Student: The target is a ricin-type beta-trefoil lectin domain protein from Streptomyces, or possibly one domain of it: MCLDVRGGTFSNGVDVITARCRAGAPAQQWRLDDMGLLHNAANPGYCMDARGSTGDGVGIWSCSAFGRAEGDNLVFSTDATGRIKPRIAPGYAVTSRSGGPGAPVAFGRTGPAAEQRWNEPTG

The starting design is a 64-residue minibinder: MTADELRRELERVKDELVEELGPEQADRVREDVRWYFLVAENDPDFLRRLIAFFRERLARRRRR

Structure prediction before any mutation:
């Protein structure tokens, strides 16, 4: 499974979902920059967004929000296992849940690697 | 500072930083700046955060 953007649509608040991995699918490719912003390759002006709470799922938002008061919602890191961890909730990681392709992803407490391991690029 | 002044400062700090990097890291920094300008070239708060980040990275390399 790969991290994807629901409907291939780039606007603020769109969900990040799981999808079958497809070779050369830029919406499934994410690049972590040195500031911790995780850009989508299909539209690098949009970044992964932890939203305001671990219960609100994962979305995208214009990367320009990094300059605003809640800009840390766009900041992530990766660890050696391949987890994607939000700065605002460091005990959590982006986690696949049941439901197969098309299901939204969530934050789960850092734990077993299988549901929280994402392939390069950073996901 | 105006957004124009901040963009010029960012370009100056970026140029200093890439001169101290290997070619792959320098190319990565240049591409990242292009991405930042797609969304924030007229946003002084974003530009200030980015300048501060590049200055810190440059200072860390020069302490060696």
């Amino acid at each position: 499974m790969c991290l994807d953007v629901r409907g291939g649509t780039f606007s603020n608040g769109v969900d990040v979902i799981t999808a079958r991995c497809r070779a050369g699918a830029p919406a499934q490719q994410w690049r972590l920059d040195d500031m911790g912003l995780l850009h989508n390759a299909a539209n690098p002006g949009y970044c992964m967004d932890a939203r305001g709470s671990t219960g609100d799922g994962v979305g995208i938002w214009s990367c320009s929000a990094f300059g605003r008061a809640e800009g840390d919602n766009l900041v992530f890191s990766t660890d050696a296992t391949g987890r994607i961890k939000p700065r605002i909730a460091p005990g959590y990681a982006v986690t696949s849940r049941s439901g197969g392709p098309g299901a939204p992803v969530a934050f789960g407490r850092t734990g077993p690697a299988a549901e929280q391991r994402w392939n390069e690029p950073t996901g | 500072m105006t957004a124009d002044e901040l963009r010029r400062e960012l370009e100056r700090v970026k140029d200093e930083l890439v001169e101290e990097l290997g070619p792959e890291q320098a190319d990565r920094v240049r591409e990242d700046v292009r991405w930042y300008f797609l969304v924030a070239e007229n946003d002084p708060d974003f530009l200030r955060r980015l300048i501060a980040f590049f200055r810190e990275r440059l200072a860390r390399r020069r302490r060696r």

How does it sit on the target?

Tutor: The predictions find no reliable placement for it. All the structures and outcomes we discuss are computed, and none has been checked by experiment.

Student: Take Asp32Ala/Phe46Leu, in the binder's second and third helices, where neither residue has a known partner. Is this mutant predicted to retain less affinity than the start?

Tutor: Yes, it retains less. It also lacks a settled position, so contacts cannot explain why.

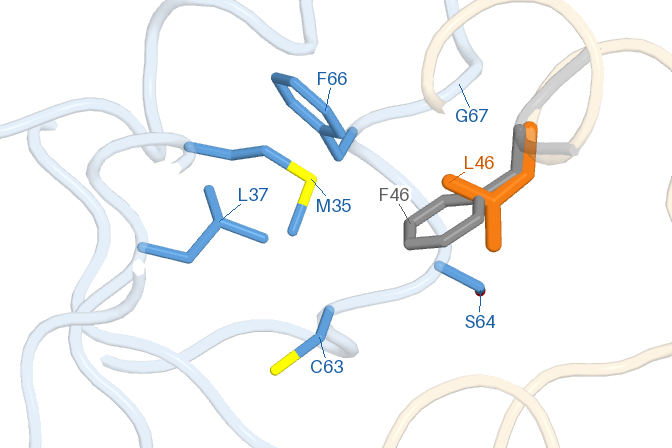
Phe46Leu near target Met35, Ser64 and Phe66, with the old side chain gray, the new one orange and target residues blue. Throughout, dashed lines are the polar contacts of just the one model drawn; the description keeps to bonds found in a majority of the models.

Student: Glu31Ala/Asp32Leu replaces two second-helix acids, likewise without known partners. Which is predicted to bind more tightly, this mutant or the start?

Tutor: The start. The mutant remains unplaced, and the effects of the two mutations cannot be separated.

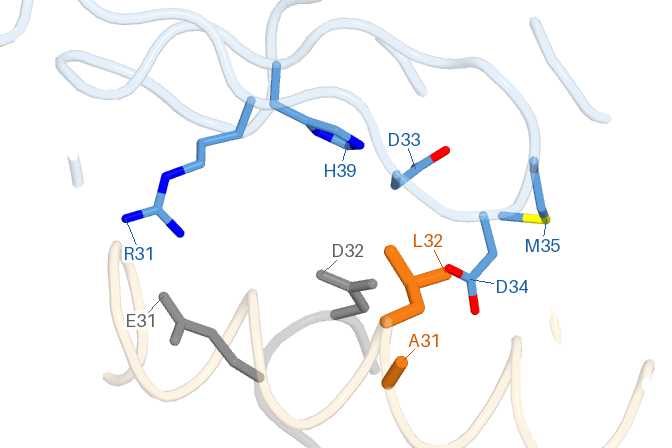
Glu31Ala/Asp32Leu with target Arg31, Asp33 and Asp34.

Student: Arg28 lies earlier in that helix, with no defined contacts. Does Arg28Ile hurt or help predicted binding?

Tutor: It hurts. Trading the charge for a branched hydrocarbon yields no dependable pose, and the reason for the loss is unclear.

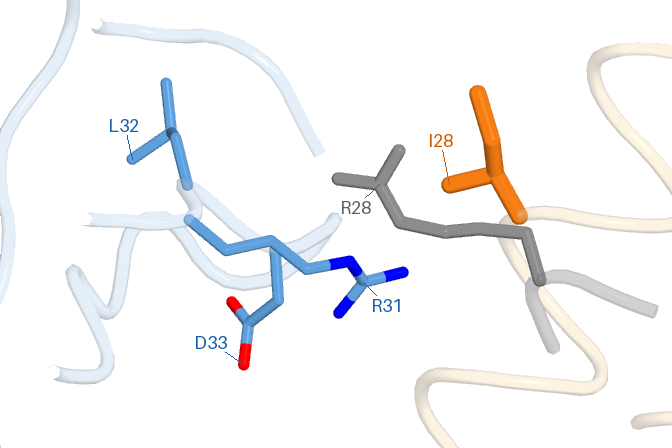
Arg28Ile with target Arg31, Leu32 and Asp33.

Student: Trp35Leu/Val39Ile changes two more second-helix residues without assigned partners. Is predicted affinity lower than for the start?

Tutor: No, it is higher, and the binder now has a defined position. Its Leu35 rests against target His39 and Pro44, and its Ile39 against target Gly45, Cys63 and Ser64. These nonpolar side chains, a helical turn apart, probably fit the surface better, though neither can take sole credit. This becomes the best design so far.

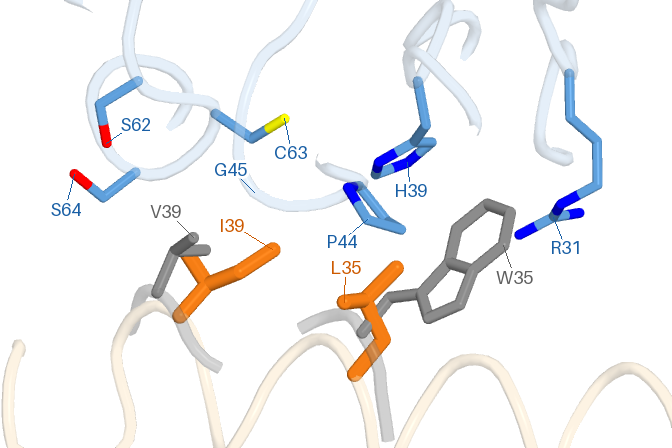
Trp35Leu/Val39Ile with target His39, Pro44, Gly45, Cys63 and Ser64.

Student: In that design's third helix, Asp45 touches target Gly67, and Phe46 lies against target Ser64 and Phe66. Which has the tighter predicted binding, Asp45Asn/Phe46Leu or the best design so far?

Tutor: The best design so far. The mutant loses its defined placement. Leucine may be a poor substitute for an aromatic ring beside target Phe66, but the lost charge could matter too.

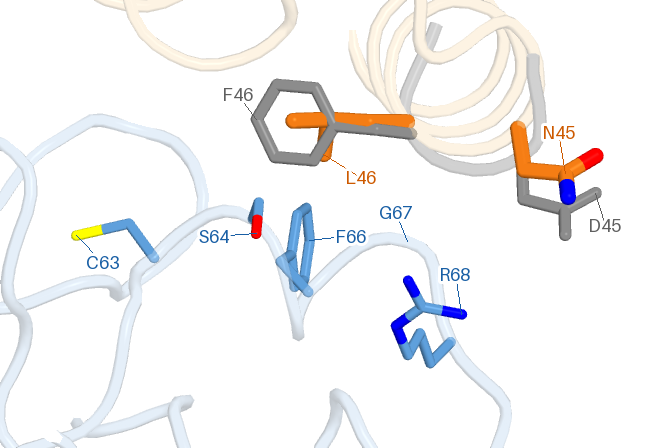
Asp45Asn/Phe46Leu with target Ser64, Phe66 and Gly67.

Student: Further along that helix, Leu50 contacts target Met35. Does Leu50Phe hurt or help in the model?

Tutor: It hurts predicted binding badly, and the pose becomes uncertain. Both residues are hydrophobic, so the ring is probably too bulky or rigid for this spot.

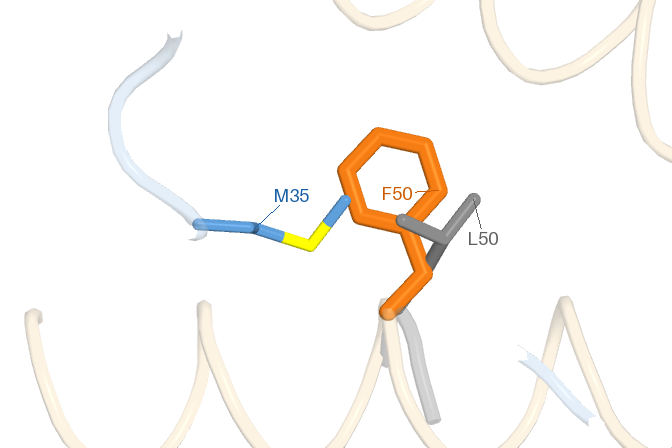
Leu50Phe with target Met35.

Student: Binder Leu35 sits on target His39 and Pro44. Is Leu35Ile expected to retain less affinity than the best design so far?

Tutor: Yes, less. Isoleucine keeps Pro44 but loses His39. It is the same size as leucine but branches nearer the backbone, which likely leaves it poorly shaped to span both.

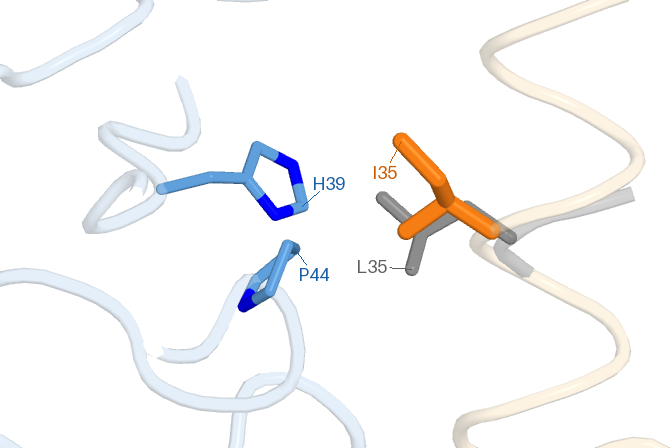
Leu35Ile with target His39 and Pro44.

Student: Leu50Ile makes that swap at the leucine touching target Met35. Which is modelled as binding more tightly, the mutant or the best design so far?

Tutor: The mutant, so we carry it forward. Ile50 keeps Met35 and also reaches target Phe66, while binder Phe54 gains contact with Met35. Different branching seems to improve the fit without adding phenylalanine's bulk. The same substitution can suit one site and not another.

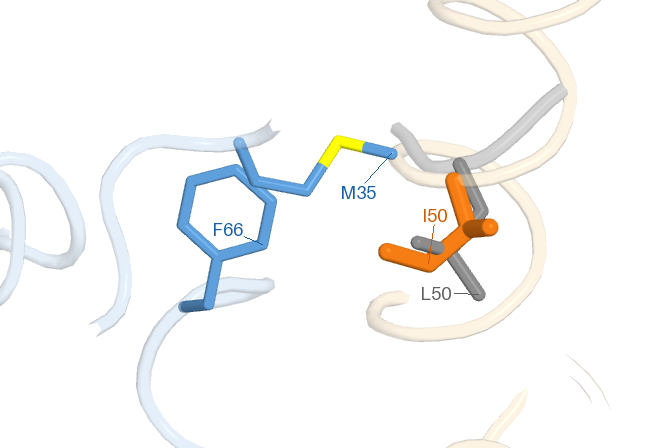
Leu50Ile with target Met35 and Phe66.

Student: Next door, binder Arg49 lies against target Phe66, hydrogen-bonds to its backbone and forms a salt bridge with target Asp72. Does Arg49His hurt or help predicted binding?

Tutor: It hurts greatly. Histidine touches target Phe66 and Gly67, but the hydrogen bond and salt bridge are gone. Being shorter and mostly uncharged, it probably cannot replace arginine's far-reaching positive tip.

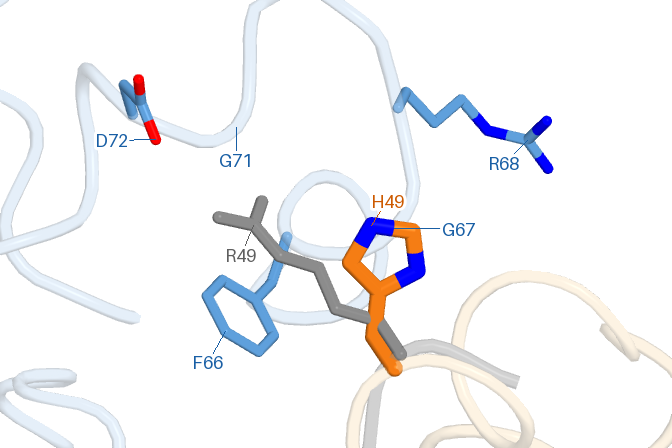
Arg49His with target Phe66, Gly67 and Asp72.

Student: Leu35Asp/Phe53Ala changes the leucine on target His39 and Pro44, plus a third-helix ring on target Asp34 and Met35. Is less affinity predicted than for the best design so far?

Tutor: Yes, far less, and the binder no longer has a reliable position. Putting a charge where leucine made nonpolar contacts is a plausible cause, but this mutant cannot separate that from losing the ring.

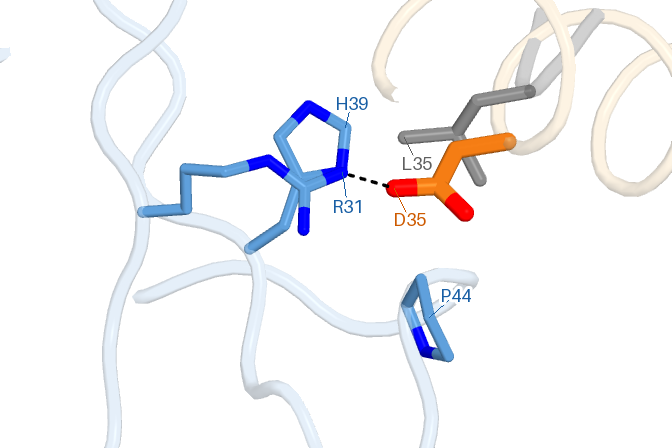
Leu35Asp with target Arg31, His39 and Pro44.

Student: Phe53Gly alone takes that whole side chain away from target Asp34 and Met35. Which is expected to bind more tightly, this mutant or the best design so far?

Tutor: The mutant, and we keep it. Gly53 only grazes Met35, but binder Arg57 now lies against Asp34. Glycine usually destabilizes helices, so perhaps the ring was obstructing a better fit. It also suggests that Leu35Asp was the main trouble in the previous pair.

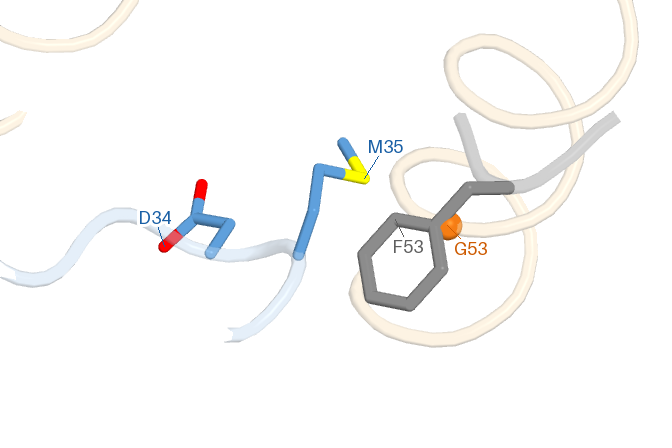
Phe53Gly with target Asp34 and Met35.

Student: Arg57, in the third helix, now both touches target Asp34 and forms a salt bridge with it. Does Arg57Tyr hurt or help predicted binding?

Tutor: It hurts severely, leaving no trustworthy pose. Tyrosine cannot supply a positive charge opposite the aspartate, which likely accounts for the loss.

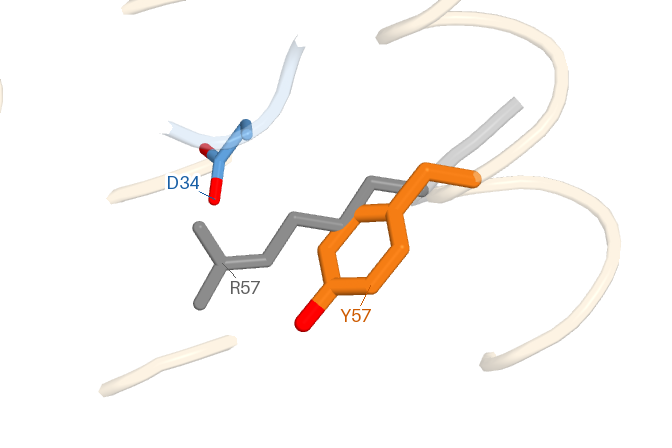
Arg57Tyr with target Asp34, the mutant overlaid on the earlier design's pose.

Student: Leu35Ala shortens the binder side chain on target His39 and Pro44. Is it predicted to retain less affinity than the best design so far?

Tutor: Yes, much less. Alanine makes no lasting contact with the target. Together with the isoleucine and aspartate mutants, this suggests the site needs leucine's reach and shape as well as its nonpolar character.

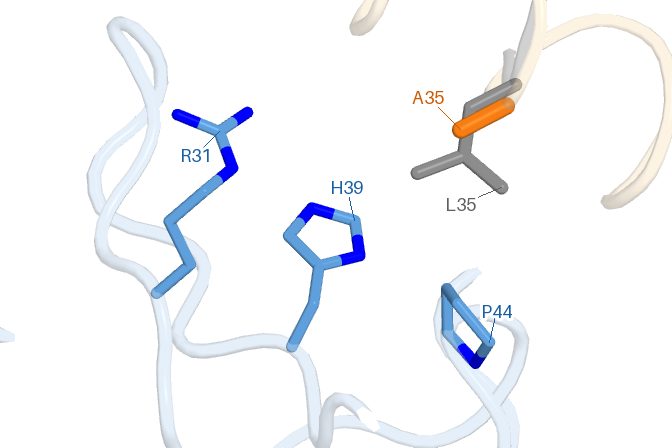
Leu35Ala with target Arg31, His39 and Pro44.

Student: Binder Phe54, in the third helix, rests on target Asp34 and Met35. Which binds more tightly in the predictions, Phe54Trp or the best design so far?

Tutor: The best design so far, by a wide margin. Tryptophan keeps Met35 and hydrogen-bonds to Asp34, and binder Arg28 and Asp32 gain hydrogen bonds to the target. But binder Asp45 leaves target Gly67, and Arg49 loses its salt bridge with target Asp72, although it also moves away from the like-charged target Arg87. The double ring probably shifts the binder, costing more than the new bonds repay.

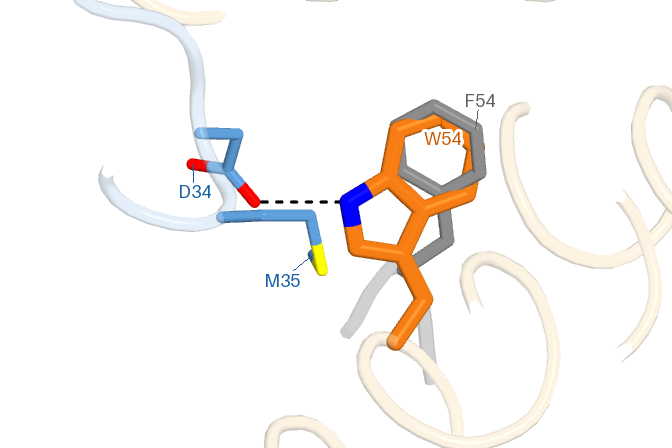
Phe54Trp with target Asp34 and Met35.

Student: In the second helix, Asp32 forms a salt bridge with target Arg31, while Tyr36 hydrogen-bonds to target Asp33 and touches target Met35. Does Asp32Glu/Tyr36Met hurt or help predicted binding?

Tutor: It hurts. Glu32 gives up the salt bridge and lies by target Asp33 and Asp34, bonding to the latter's backbone but approaching its negative charge. Met36 touches Asp33 without a hydrogen bond, and binder Ile39 loses target Gly45. Binder Arg28 does escape the like charge of target Arg31, but the lost polar pairings probably outweigh that. Either mutation could be responsible.

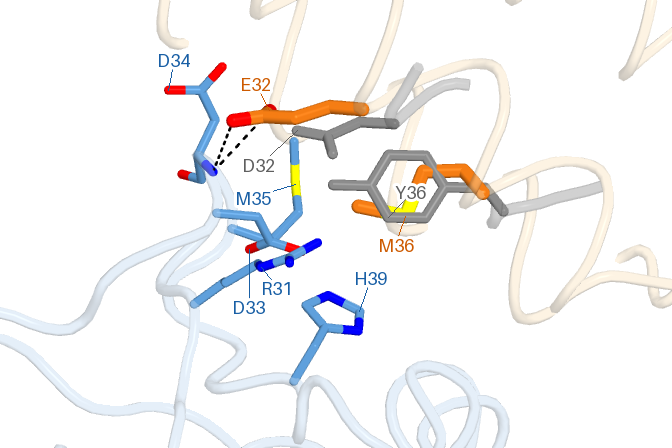
Asp32Glu/Tyr36Met with target Arg31, Asp33, Asp34 and Met35.

Student: Asp32Ser/Ile39Val changes that same partner of target Arg31, plus the isoleucine on target Gly45, Cys63 and Ser64. Is predicted affinity lower than for the best design so far?

Tutor: Yes, far lower. Ser32 lies by target Asp33 and Asp34, bonding to the latter's backbone, but the salt bridge is gone. Val39 no longer reaches Gly45. Binder Leu35 loses target Pro44 and binder Asp45 loses target Gly67, despite new contacts from binder Tyr36, Leu38 and Arg49. The binder seems to settle differently, though we cannot say which mutation drives this.

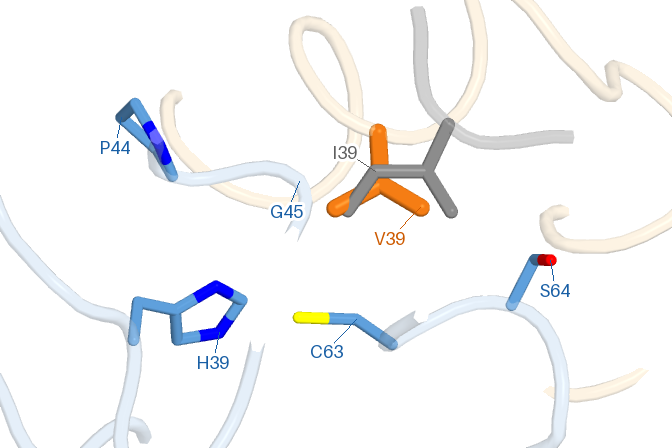
Ile39Val with target Gly45, Cys63 and Ser64.

Student: Phe54Tyr/Arg61Glu alters the ring on target Asp34 and Met35, and a later third-helix arginine with no persistent target contact. Which is predicted to bind more tightly, this mutant or the best design so far?

Tutor: The mutant, so both mutations stay. Tyr54 touches the same residues, and Glu61 likewise has no stable partner, so contacts do not explain the gain. Tyrosine preserves the single ring, unlike tryptophan, but the charge reversal could also be what helps.

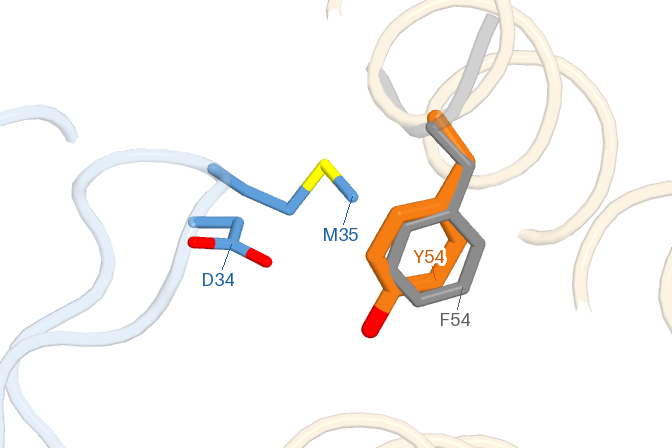
Phe54Tyr with target Asp34 and Met35.

Student: Which design is best overall?

Tutor: That one, combining Trp35Leu/Val39Ile/Leu50Ile/Phe53Gly/Phe54Tyr/Arg61Glu. It has a confidently modelled interface and far better predicted binding than the start. Its sequence is: MTADELRRELERVKDELVEELGPEQADRVREDVRLYFLIAENDPDFLRRIIAGYRERLARERRR

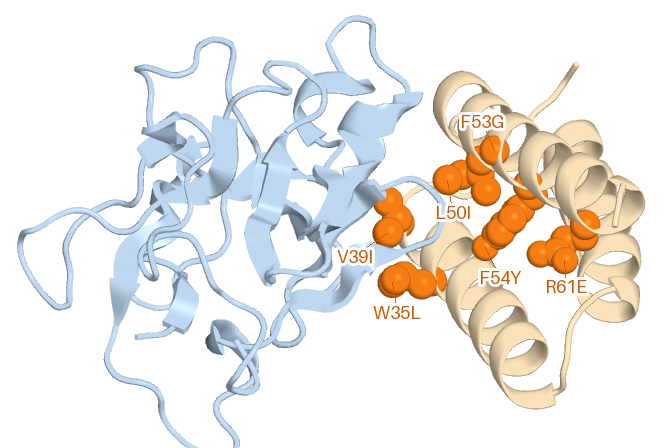
The whole final complex, with the target pale blue, the binder pale orange and side chains that differ from the start as orange spheres.

Student: What does this target want from a binder?

Tutor: The predictions favor two helices presenting closely fitted nonpolar side chains, flanked by complementary charges. On the second helix, that means Leu35 against target His39 and Pro44, and Ile39 against target Gly45, Cys63 and Ser64. On the third, Ile50 spans target Met35 and Phe66, with a single aromatic ring at 54 and little bulk at 53.

Among charged residues, the clearest support is for binder Arg49 pairing with target Asp72, and binder Arg57 with target Asp34. Binder Asp32 pairing with target Arg31, Tyr36 bonding to target Asp33, and Phe46 beside target Phe66 also look worth keeping, though each was changed only alongside another mutation. Binder Asp43, in the loop, pairs with target Arg68 but was never varied.

The predictions argue against larger rings at binder positions 50 and 54, against shortening, rebranching or charging Leu35, and against replacing Arg49 or Arg57 with uncharged rings. An extra hydrogen bond appears to be a poor trade if it displaces the rest of the interface.